# Substitutions in a nanobody against thioredoxin

The target was thioredoxin: MSEIILTEDNFDNEVLQSDVPVLVDFWAPWCGPCRVQGPIIEELAKDMAGKPAKIGKLNVDEHNAISTKYDILSIPTLGIFKGGQMVEQFVGVQAKDKLQAALEKHA

The starting nanobody (both chains numbered sequentially): EVQLVESGGGLVQAGGSLRLSCAASGSTLSKGSNRWYRQAPGKQRELVASISSSGRTYYVDSVKGRFTISRDNAENTLYLQMNSLKPEDTAVYYCWDLSASYWGLGYWGQGTQVTVSS

Structure prediction before any mutation:
């Protein structure tokens, strides 16, 4: 499984209407800690292959309406979405096992 | 060190206009996301408007059509043009910037008071 590239156009369909929990990595290319988080998310996506979860990334520079709507005040921020709502939020770089446990909790 | 300094607040009669400024140093506003928030006495701080690095804007419904967010990249300054002001617009207004620096941190200004009398 690879990460979904999320945009203002697909966020509703891919995230809000999802039947499984969705991890969203709010990031930007200029952000150093986001570059540390990226490989962790990529590895998590491989580990979650075939499991009831989705993983996506949203560039906050390009898709400001989404990051503004969810009041993202710093990056990276990891949000877990389920049932059309953000159900958990983690600010800063997060370990793979913590994010995996959070996804499984909401499965 | 990122510093955001708001100015342009004051006392104005209902129906009047004000232009708020937020001068930034230590960050380049055009490289990140910038927002105006406001906080009335006894209330939580709320979003007013935002502008993206590419200039896309968003407004909350209560100010849409009356307020305009803009940015002067040469002066590194964020603006909020407020027209048709109402007493319910009375608040301390804060600018906010997601600094396009290595660390990915959002920064707040100290605020400027806007008071709209009837």
């Amino acid at each position: 499984m690879s990460e979904i590239i999320l945009t203002e156009d697909n966020f509703d369909n891919e995230v809000l209407q999802s039947d499984v929990p969705v991890l969203v990595d709010f990031w930007a290319p200029w952000c150093g800690p986001c570059r540390v988080q990226g490989p962790i998310i990529e590895e998590l996506a491989k580990d979650m292959a075939g499991k009831p979860a989705k993983i996506g990334k949203l560039n906050v520079d390009e898709h400001n309406a989404i990051s503004t709507k969810y009041d993202i005040l710093s990056i990276p921020t990891l949000g877990i979405f389920k049932g059309g709502q953000m159900v958990e939020q983690f600010v800063g770089v997060q370990a793979k096992d913590k994010l995996q446990a959070a996804l499984e909790k909401h499965a | 060190e990122v510093q955001l300094v708001e100015s342009g607040g004051g006392l104005v009669q209902a129906g009047g206009s004000l232009r708020l400024s937020c001068a930034a140093s230590g960050s380049t506003l055009s490289k990140g996301s910038n927002r105006w928030y406001r906080q009335a006495p006894g209330k939580q701080r709320e979003l007013v408007a935002s502008i993206s690095s590419s200039g896309r804007t968003y407004y909350v419904d209560s100010v849409k059509g009356r307020f305009t967010i803009s940015r002067d990249n040469a002066e590194n300054t964020l603006y909020l043009q407020m027209n048709s002001l109402k007493p319910e617009d009375t608040a301390v207004y804060y600018c906010w910037d997601l600094s396009a620096s290595y660390w990915g941190l959002g920064y707040w200004g100290q605020g400027t008071q806007v008071t709209v009398s009837s």

All structures and outcomes here came from computer prediction, not laboratory measurement.

## CDR3 beside the target's Leu73 and Ser74

The first variant changed Leu105 to Gly in the binder's CDR3, where the leucine only grazed the target's Leu73 and Ser74. The model predicted a weaker interface, so the starting design remained the baseline. Glycine kept the faint contacts and the binder's Ser53 gained a hydrogen bond to the target's Asp61 backbone, but the binder's Tyr102 came off the target's Pro33. Glycine's flexibility may have unsettled the loop.

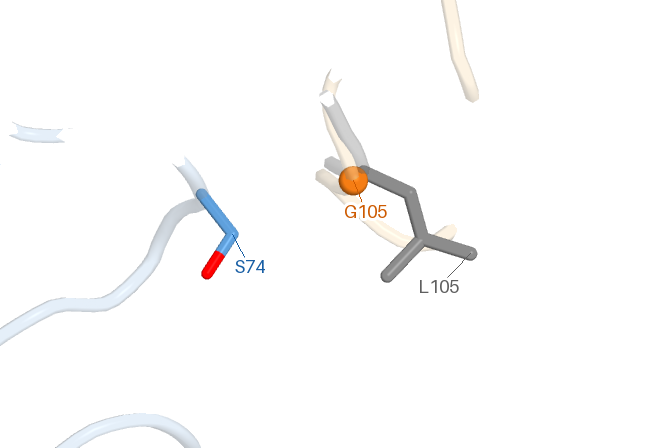
Leu105 to Gly near the target's Ser74, with the old side chain in gray, the new one in orange and target residues in blue. The close-ups each come from a single predicted structure, whose polar contacts are dashed; the text follows the consensus of the predictions, so the two can differ.

## CDR2 near Asp61 and Asn64, and CDR3 near Trp30

Ser50 to His replaced a CDR2 serine that hydrogen-bonded to the target's Asn64 and Thr68 and also rested against Thr68. This variant showed a loss in predicted affinity and was set aside. Histidine lay against Asn64 but made neither hydrogen bond. Nearby binder serines picked up contacts with the target's Asp61, while the binder's Arg35 and Tyr37 lost their polar links to the target's Asp71. The ring was probably too bulky for a site suited to a small hydroxyl.

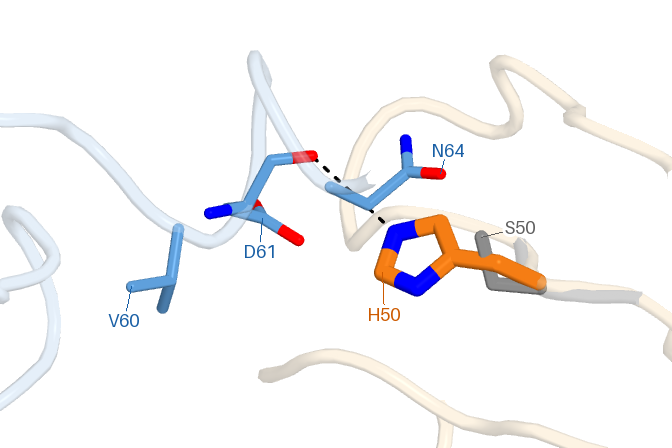
Ser50 to His, with the old binder laid onto the new pose, beside the target's Val60, Asp61 and Asn64.

Ser53 to Glu altered a CDR2 residue that lightly brushed the target's Asp61. When it was introduced, predicted binding was essentially unchanged, and the baseline kept its serine. The glutamate put a negative charge near Asp61, and the binder's Leu98 lost contact with the target's Ile75. Like charges repel, but at the edge of an interface water may screen them.

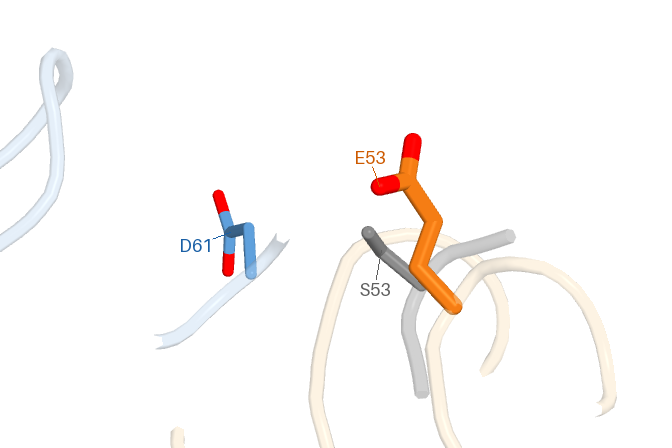
Ser53 to Glu beside the target's Asp61.

In CDR3, Ala100 to Thr enlarged a side chain that sat against the target's Trp30. Grafting it onto the baseline left the modelled grip about the same, and it was not adopted. Threonine met Trp30 just as alanine had, suggesting that there was room for the extra atoms but little for them to do.

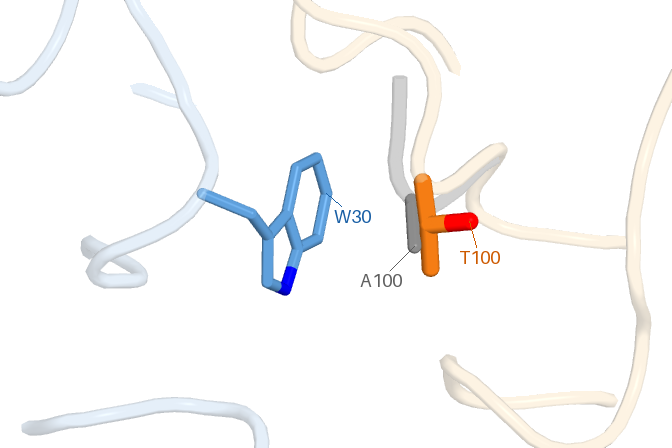
Ala100 to Thr against the target's Trp30.

Leu98 to Pro removed a CDR3 leucine that nestled against the target's Trp30 and Ile75. Predicted binding got far worse, and the substitution was dropped. The model could not place this binder with confidence, so there were no reliable new contacts to read. Proline both shortens the side chain and constrains the backbone, and either could have mattered.

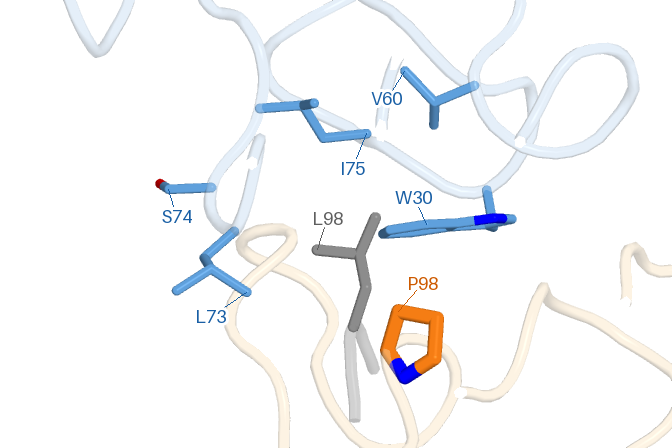
Leu98 to Pro among the target's Trp30, Val60, Leu73, Ser74 and Ile75.

Leu98 to Ser exchanged the same leucine, with its Trp30 and Ile75 contacts, for a small polar residue. The complex was predicted to bind much less tightly than the baseline, which stood. Again no dependable binding arrangement emerged. Serine lacks proline's backbone constraint, so the loss of leucine's hydrophobic bulk was the likelier common cause.

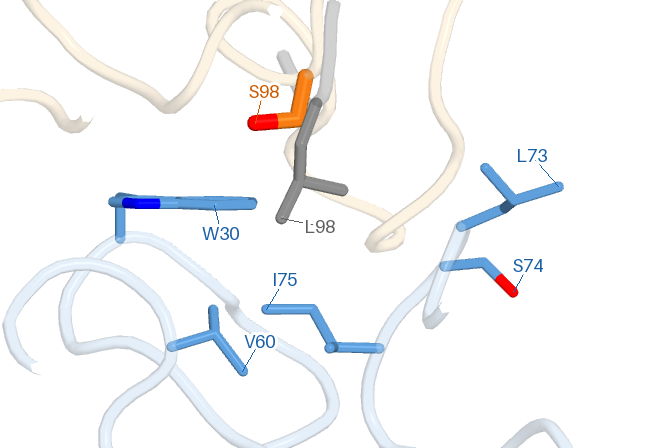
Leu98 to Ser among the target's Trp30, Val60, Leu73, Ser74 and Ile75.

Ser101 to Arg changed a CDR3 serine that made only glancing contact with the target's Trp30 and Cys31. The model indicated a weaker interface, and the serine stayed. Arginine found no steady partner, and the neighboring Tyr102 lost its backbone hydrogen bond to the target's Gly32 and its packing on Gly32 and Pro33. A new salt bridge from the binder's Arg45 to the target's Asp71 did not compensate. Position 101 seemed to influence how the loop presented Tyr102.

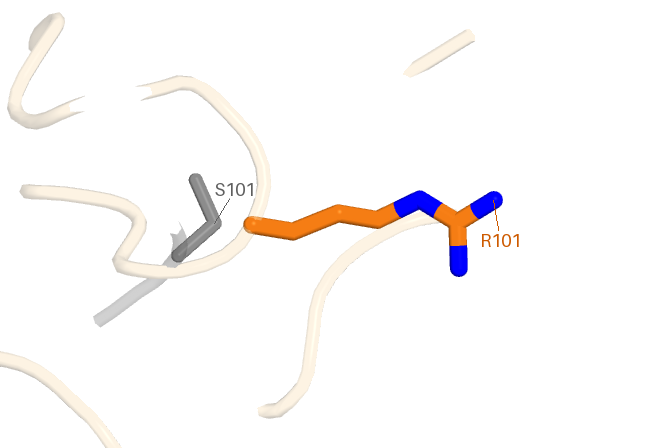
Ser101 to Arg, with no target residue close enough to be drawn.

## Around the target's Asn64 and Ile75

Ser52 to Met lengthened a CDR2 side chain that lay against the target's Asn64. The variant lost predicted affinity and was not kept. Methionine still touched Asn64, and no other contact changed, so the contacts did not explain the result. A long nonpolar chain may simply have suited this polar surface poorly.

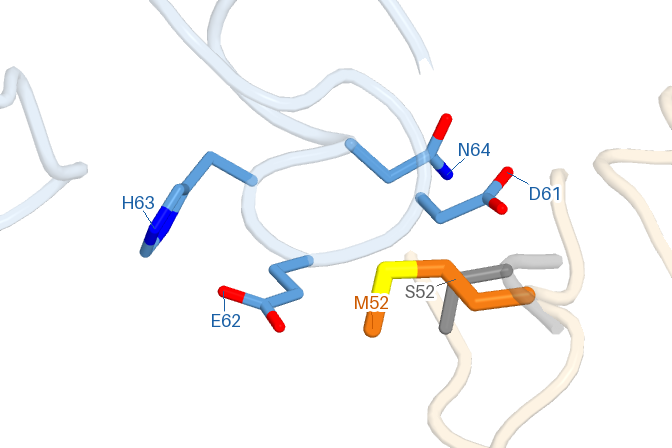
Ser52 to Met near the target's Asp61, Glu62, His63 and Asn64.

Ser52 to Thr was a smaller change to the same Asn64 contact, keeping the hydroxyl and adding a methyl group. With it in place, predicted binding was weakened, and the baseline was unchanged. Threonine also rested on Asn64. Since both replacements were larger than serine, limited room was a plausible explanation, though the contacts did not show it.

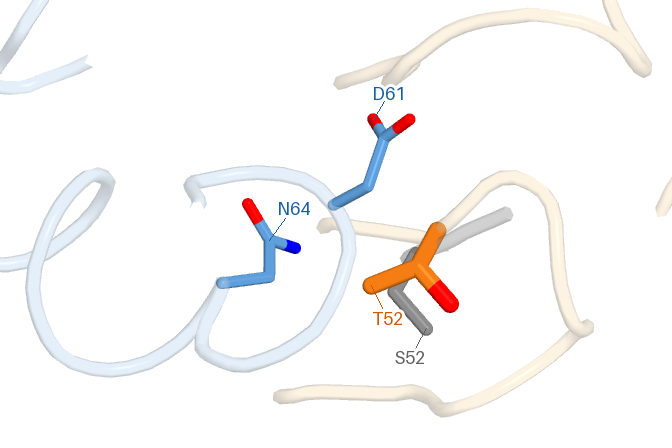
Ser52 to Thr beside the target's Asp61 and Asn64.

Gly104 to Ser added a side chain to a CDR3 residue whose backbone hydrogen-bonded to that of the target's Ile75. This loosened the modelled grip, so glycine was retained. Serine preserved the bond and packed against Ile75, but the binder's Tyr102 lost its bond to the target's Gly32. The binder's Ser33 and Ser52 also left the target's Asn64, as CDR2 gained contacts with Asp61. Making room for even a small side chain may have shifted the whole binder.

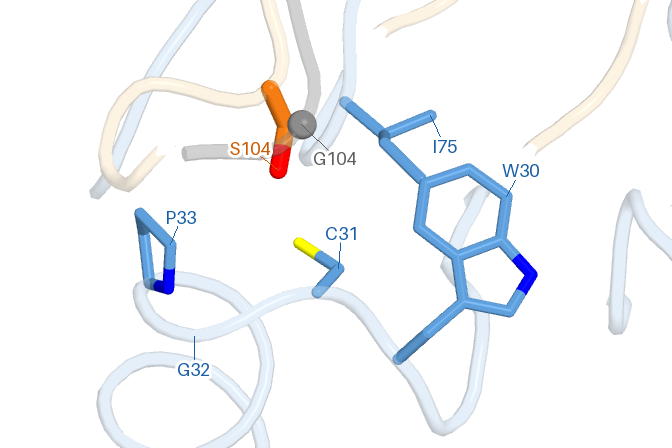
Gly104 to Ser near the target's Trp30, Cys31, Gly32, Pro33 and Ile75.

Leu98 to Thr put a short, branched residue in place of the binder leucine that touched the target's Trp30 and Ile75. Binding was predicted to get far worse, and leucine stayed. As with proline and serine, the model found no convincing placement. Threonine's methyl group apparently could not replace leucine's longer nonpolar reach.

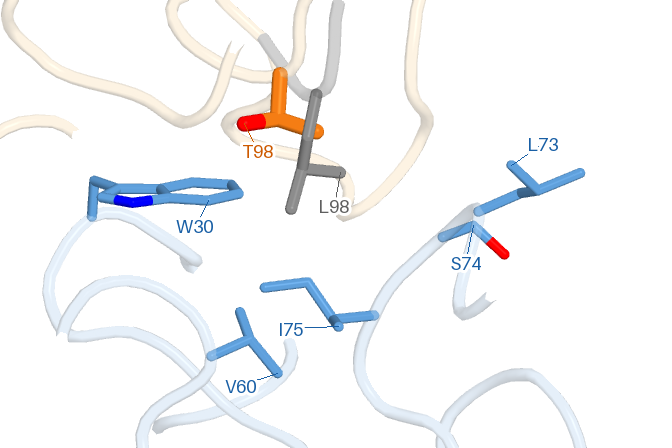
Leu98 to Thr among the target's Trp30, Val60, Leu73, Ser74 and Ile75.

## CDR2 facing Glu8 and Asn64

Arg56 to Lys kept the positive charge of a CDR2 residue that formed a salt bridge with the target's Glu8. The complex was predicted to bind more tightly, and this variant became the baseline. In this structure lysine made no bridge and only skimmed the target's Asn64, while the binder's Leu98 lost its contact with the target's Ile75. These losses did not account for the gain.

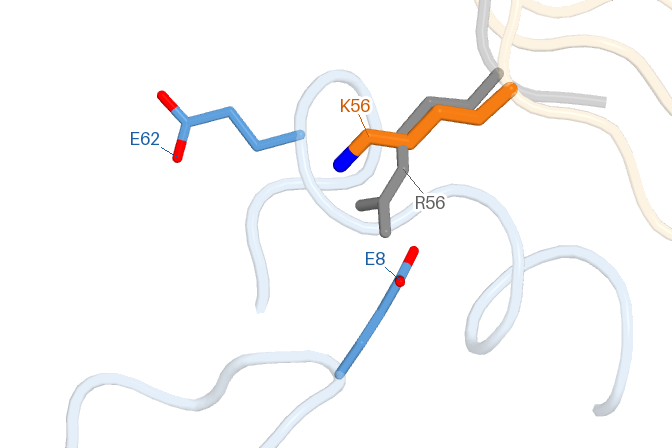
Arg56 to Lys near the target's Glu8 and Glu62.

Ser52 to Thr was then made alongside Lys56, again replacing the serine that lay on the target's Asn64. The model predicted a weaker interface than the new baseline's, so it was discarded. Threonine kept the Asn64 contact as before. The repeated result suggested that the preference for serine did not depend on whether position 56 held arginine or lysine.

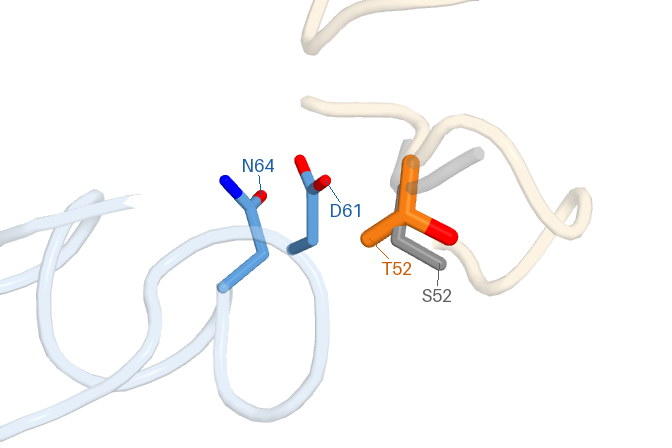
Ser52 to Thr in the Lys56 binder, beside the target's Asp61 and Asn64.

## CDR3 along Leu73 and Trp30

Gly106 to Met altered a CDR3 glycine that made a backbone-to-backbone hydrogen bond with the target's Leu73. This variant suffered a large loss in predicted affinity and was dropped. Methionine leaned on Leu73, but the hydrogen bond was gone, as was the contact between the binder's Tyr102 and the target's Pro33. The side chain probably held apart backbones that glycine had allowed to meet.

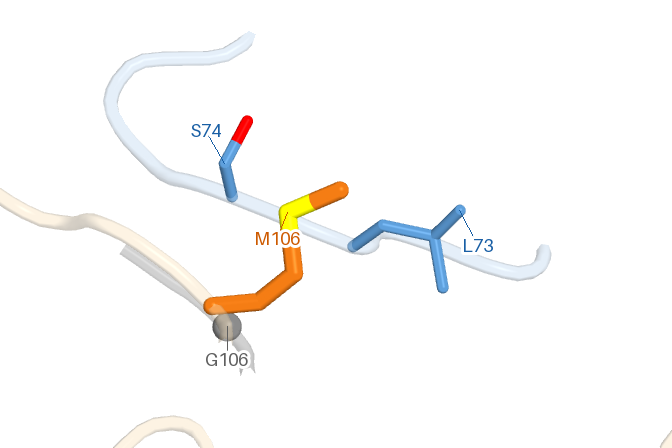
Gly106 to Met beside the target's Leu73 and Ser74.

Ser101 to Val placed a branched, nonpolar residue where the binder's serine grazed the target's Trp30 and Cys31. Once it was introduced, predicted binding was weakened, and the baseline stood. Valine had no lasting target contact, and the binder's Tyr102 again let go of the target's Gly32 and Pro33, although Lys56, Tyr58 and Leu98 in the binder gained contacts. Because valine is compact and neutral, length or charge alone could not explain this position's behavior.

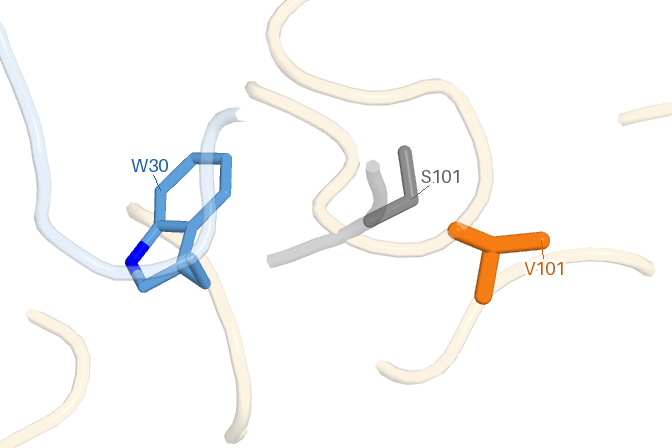
Ser101 to Val near the target's Trp30.

Ser101 to Lys swapped the same serine, lightly touching Trp30 and Cys31, for a long, positive side chain. It greatly loosened the modelled grip and was not carried forward. Lysine settled on no target residue. The binder's Tyr102 lost its hold on the target's Gly32, and the binder's Ser33 lost its bond to the target's Asn64, despite new CDR2 contacts. A disturbed CDR3 loop was again the likely cause.

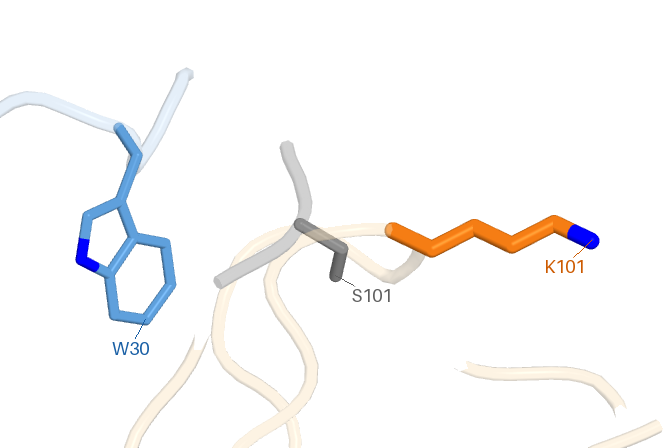
Ser101 to Lys near the target's Trp30.

Ser101 to Asn offered a small, neutral amide in place of the serine beside the target's Trp30 and Cys31. Predicted binding got better, and Asn101 joined Lys56 in the baseline. Asparagine kept both light contacts, the binder's Tyr102 stayed in place, and the binder's Leu98 regained the target's Ile75. Serine and asparagine are both common in turns, so they may have supported a loop shape that arginine, valine and lysine did not.

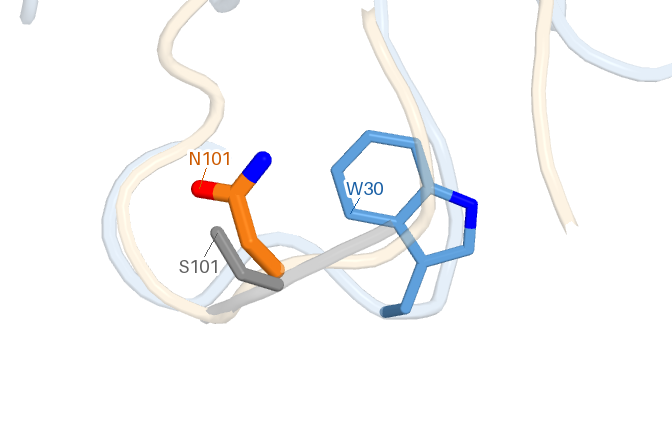
Ser101 to Asn near the target's Trp30.

## CDR2 against the helix bearing Thr68

Tyr58 to Glu replaced a CDR2 aromatic ring that rested on the target's Thr68. The complex was predicted to bind more tightly than the baseline, and the substitution was kept. Glutamate lay against the target's Ala65 instead and formed no salt bridge. The ring was evidently dispensable, but the contacts left the gain unexplained.

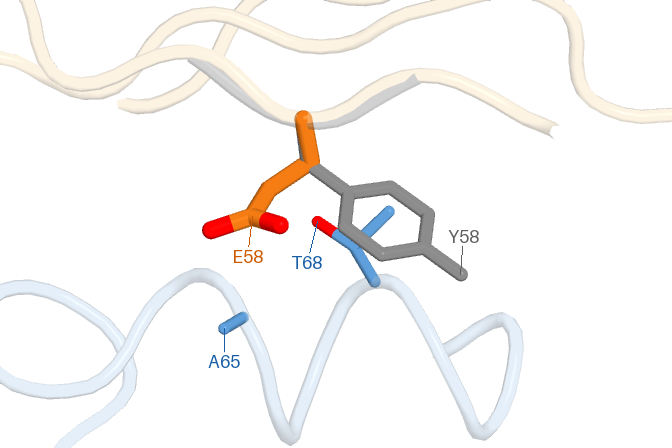
Tyr58 to Glu beside the target's Ala65 and Thr68.

## What thioredoxin wants from a binder

The best design carried Arg56 to Lys, Ser101 to Asn and Tyr58 to Glu. It was predicted to bind far better than the starting nanobody, with a confidently modelled interface.

Its sequence was: EVQLVESGGGLVQAGGSLRLSCAASGSTLSKGSNRWYRQAPGKQRELVASISSSGKTEYVDSVKGRFTISRDNAENTLYLQMNSLKPEDTAVYYCWDLSANYWGLGYWGQGTQVTVSS

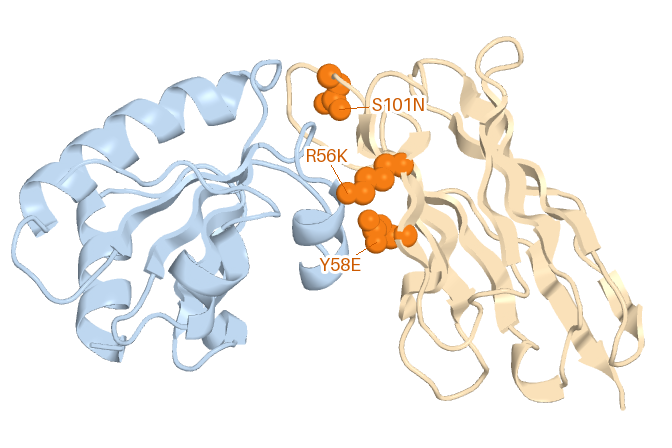
The whole final complex, with the target in pale blue, the binder in pale orange and the side chains that differ from the start as orange spheres.

In CDR3, the predictions favored a sizeable hydrophobic residue, Leu98, against the target's Trp30 and Ile75. They also favored Gly104 and Gly106, whose backbones paired with the target's Ile75 and Leu73. Position 101 did best with a small, neutral, polar residue, especially asparagine, which left Tyr102 on the target's Gly32 and Pro33.

In CDR2, the predictions favored small serines at 50 and 52, facing the target's Asn64 and, for Ser50, Thr68. Glutamate was preferred to tyrosine at 58, and lysine to arginine at 56, where Lys56 did form a salt bridge with the target's Glu8 in the final structure. The binder's Arg35 and Tyr37 held the target's Asp71, and its Trp96 and Trp108 lay on the target's Leu73, though none of these was varied. Positions 53 and 100 tolerated the substitutions tried.

The predictions argued against shrinking Leu98 or Leu105, enlarging Ser50, Ser52, Gly104 or Gly106, and placing valine or a long positive side chain at 101. New contacts elsewhere did not rescue any variant that pulled Tyr102 away from the target's Gly32 or Pro33.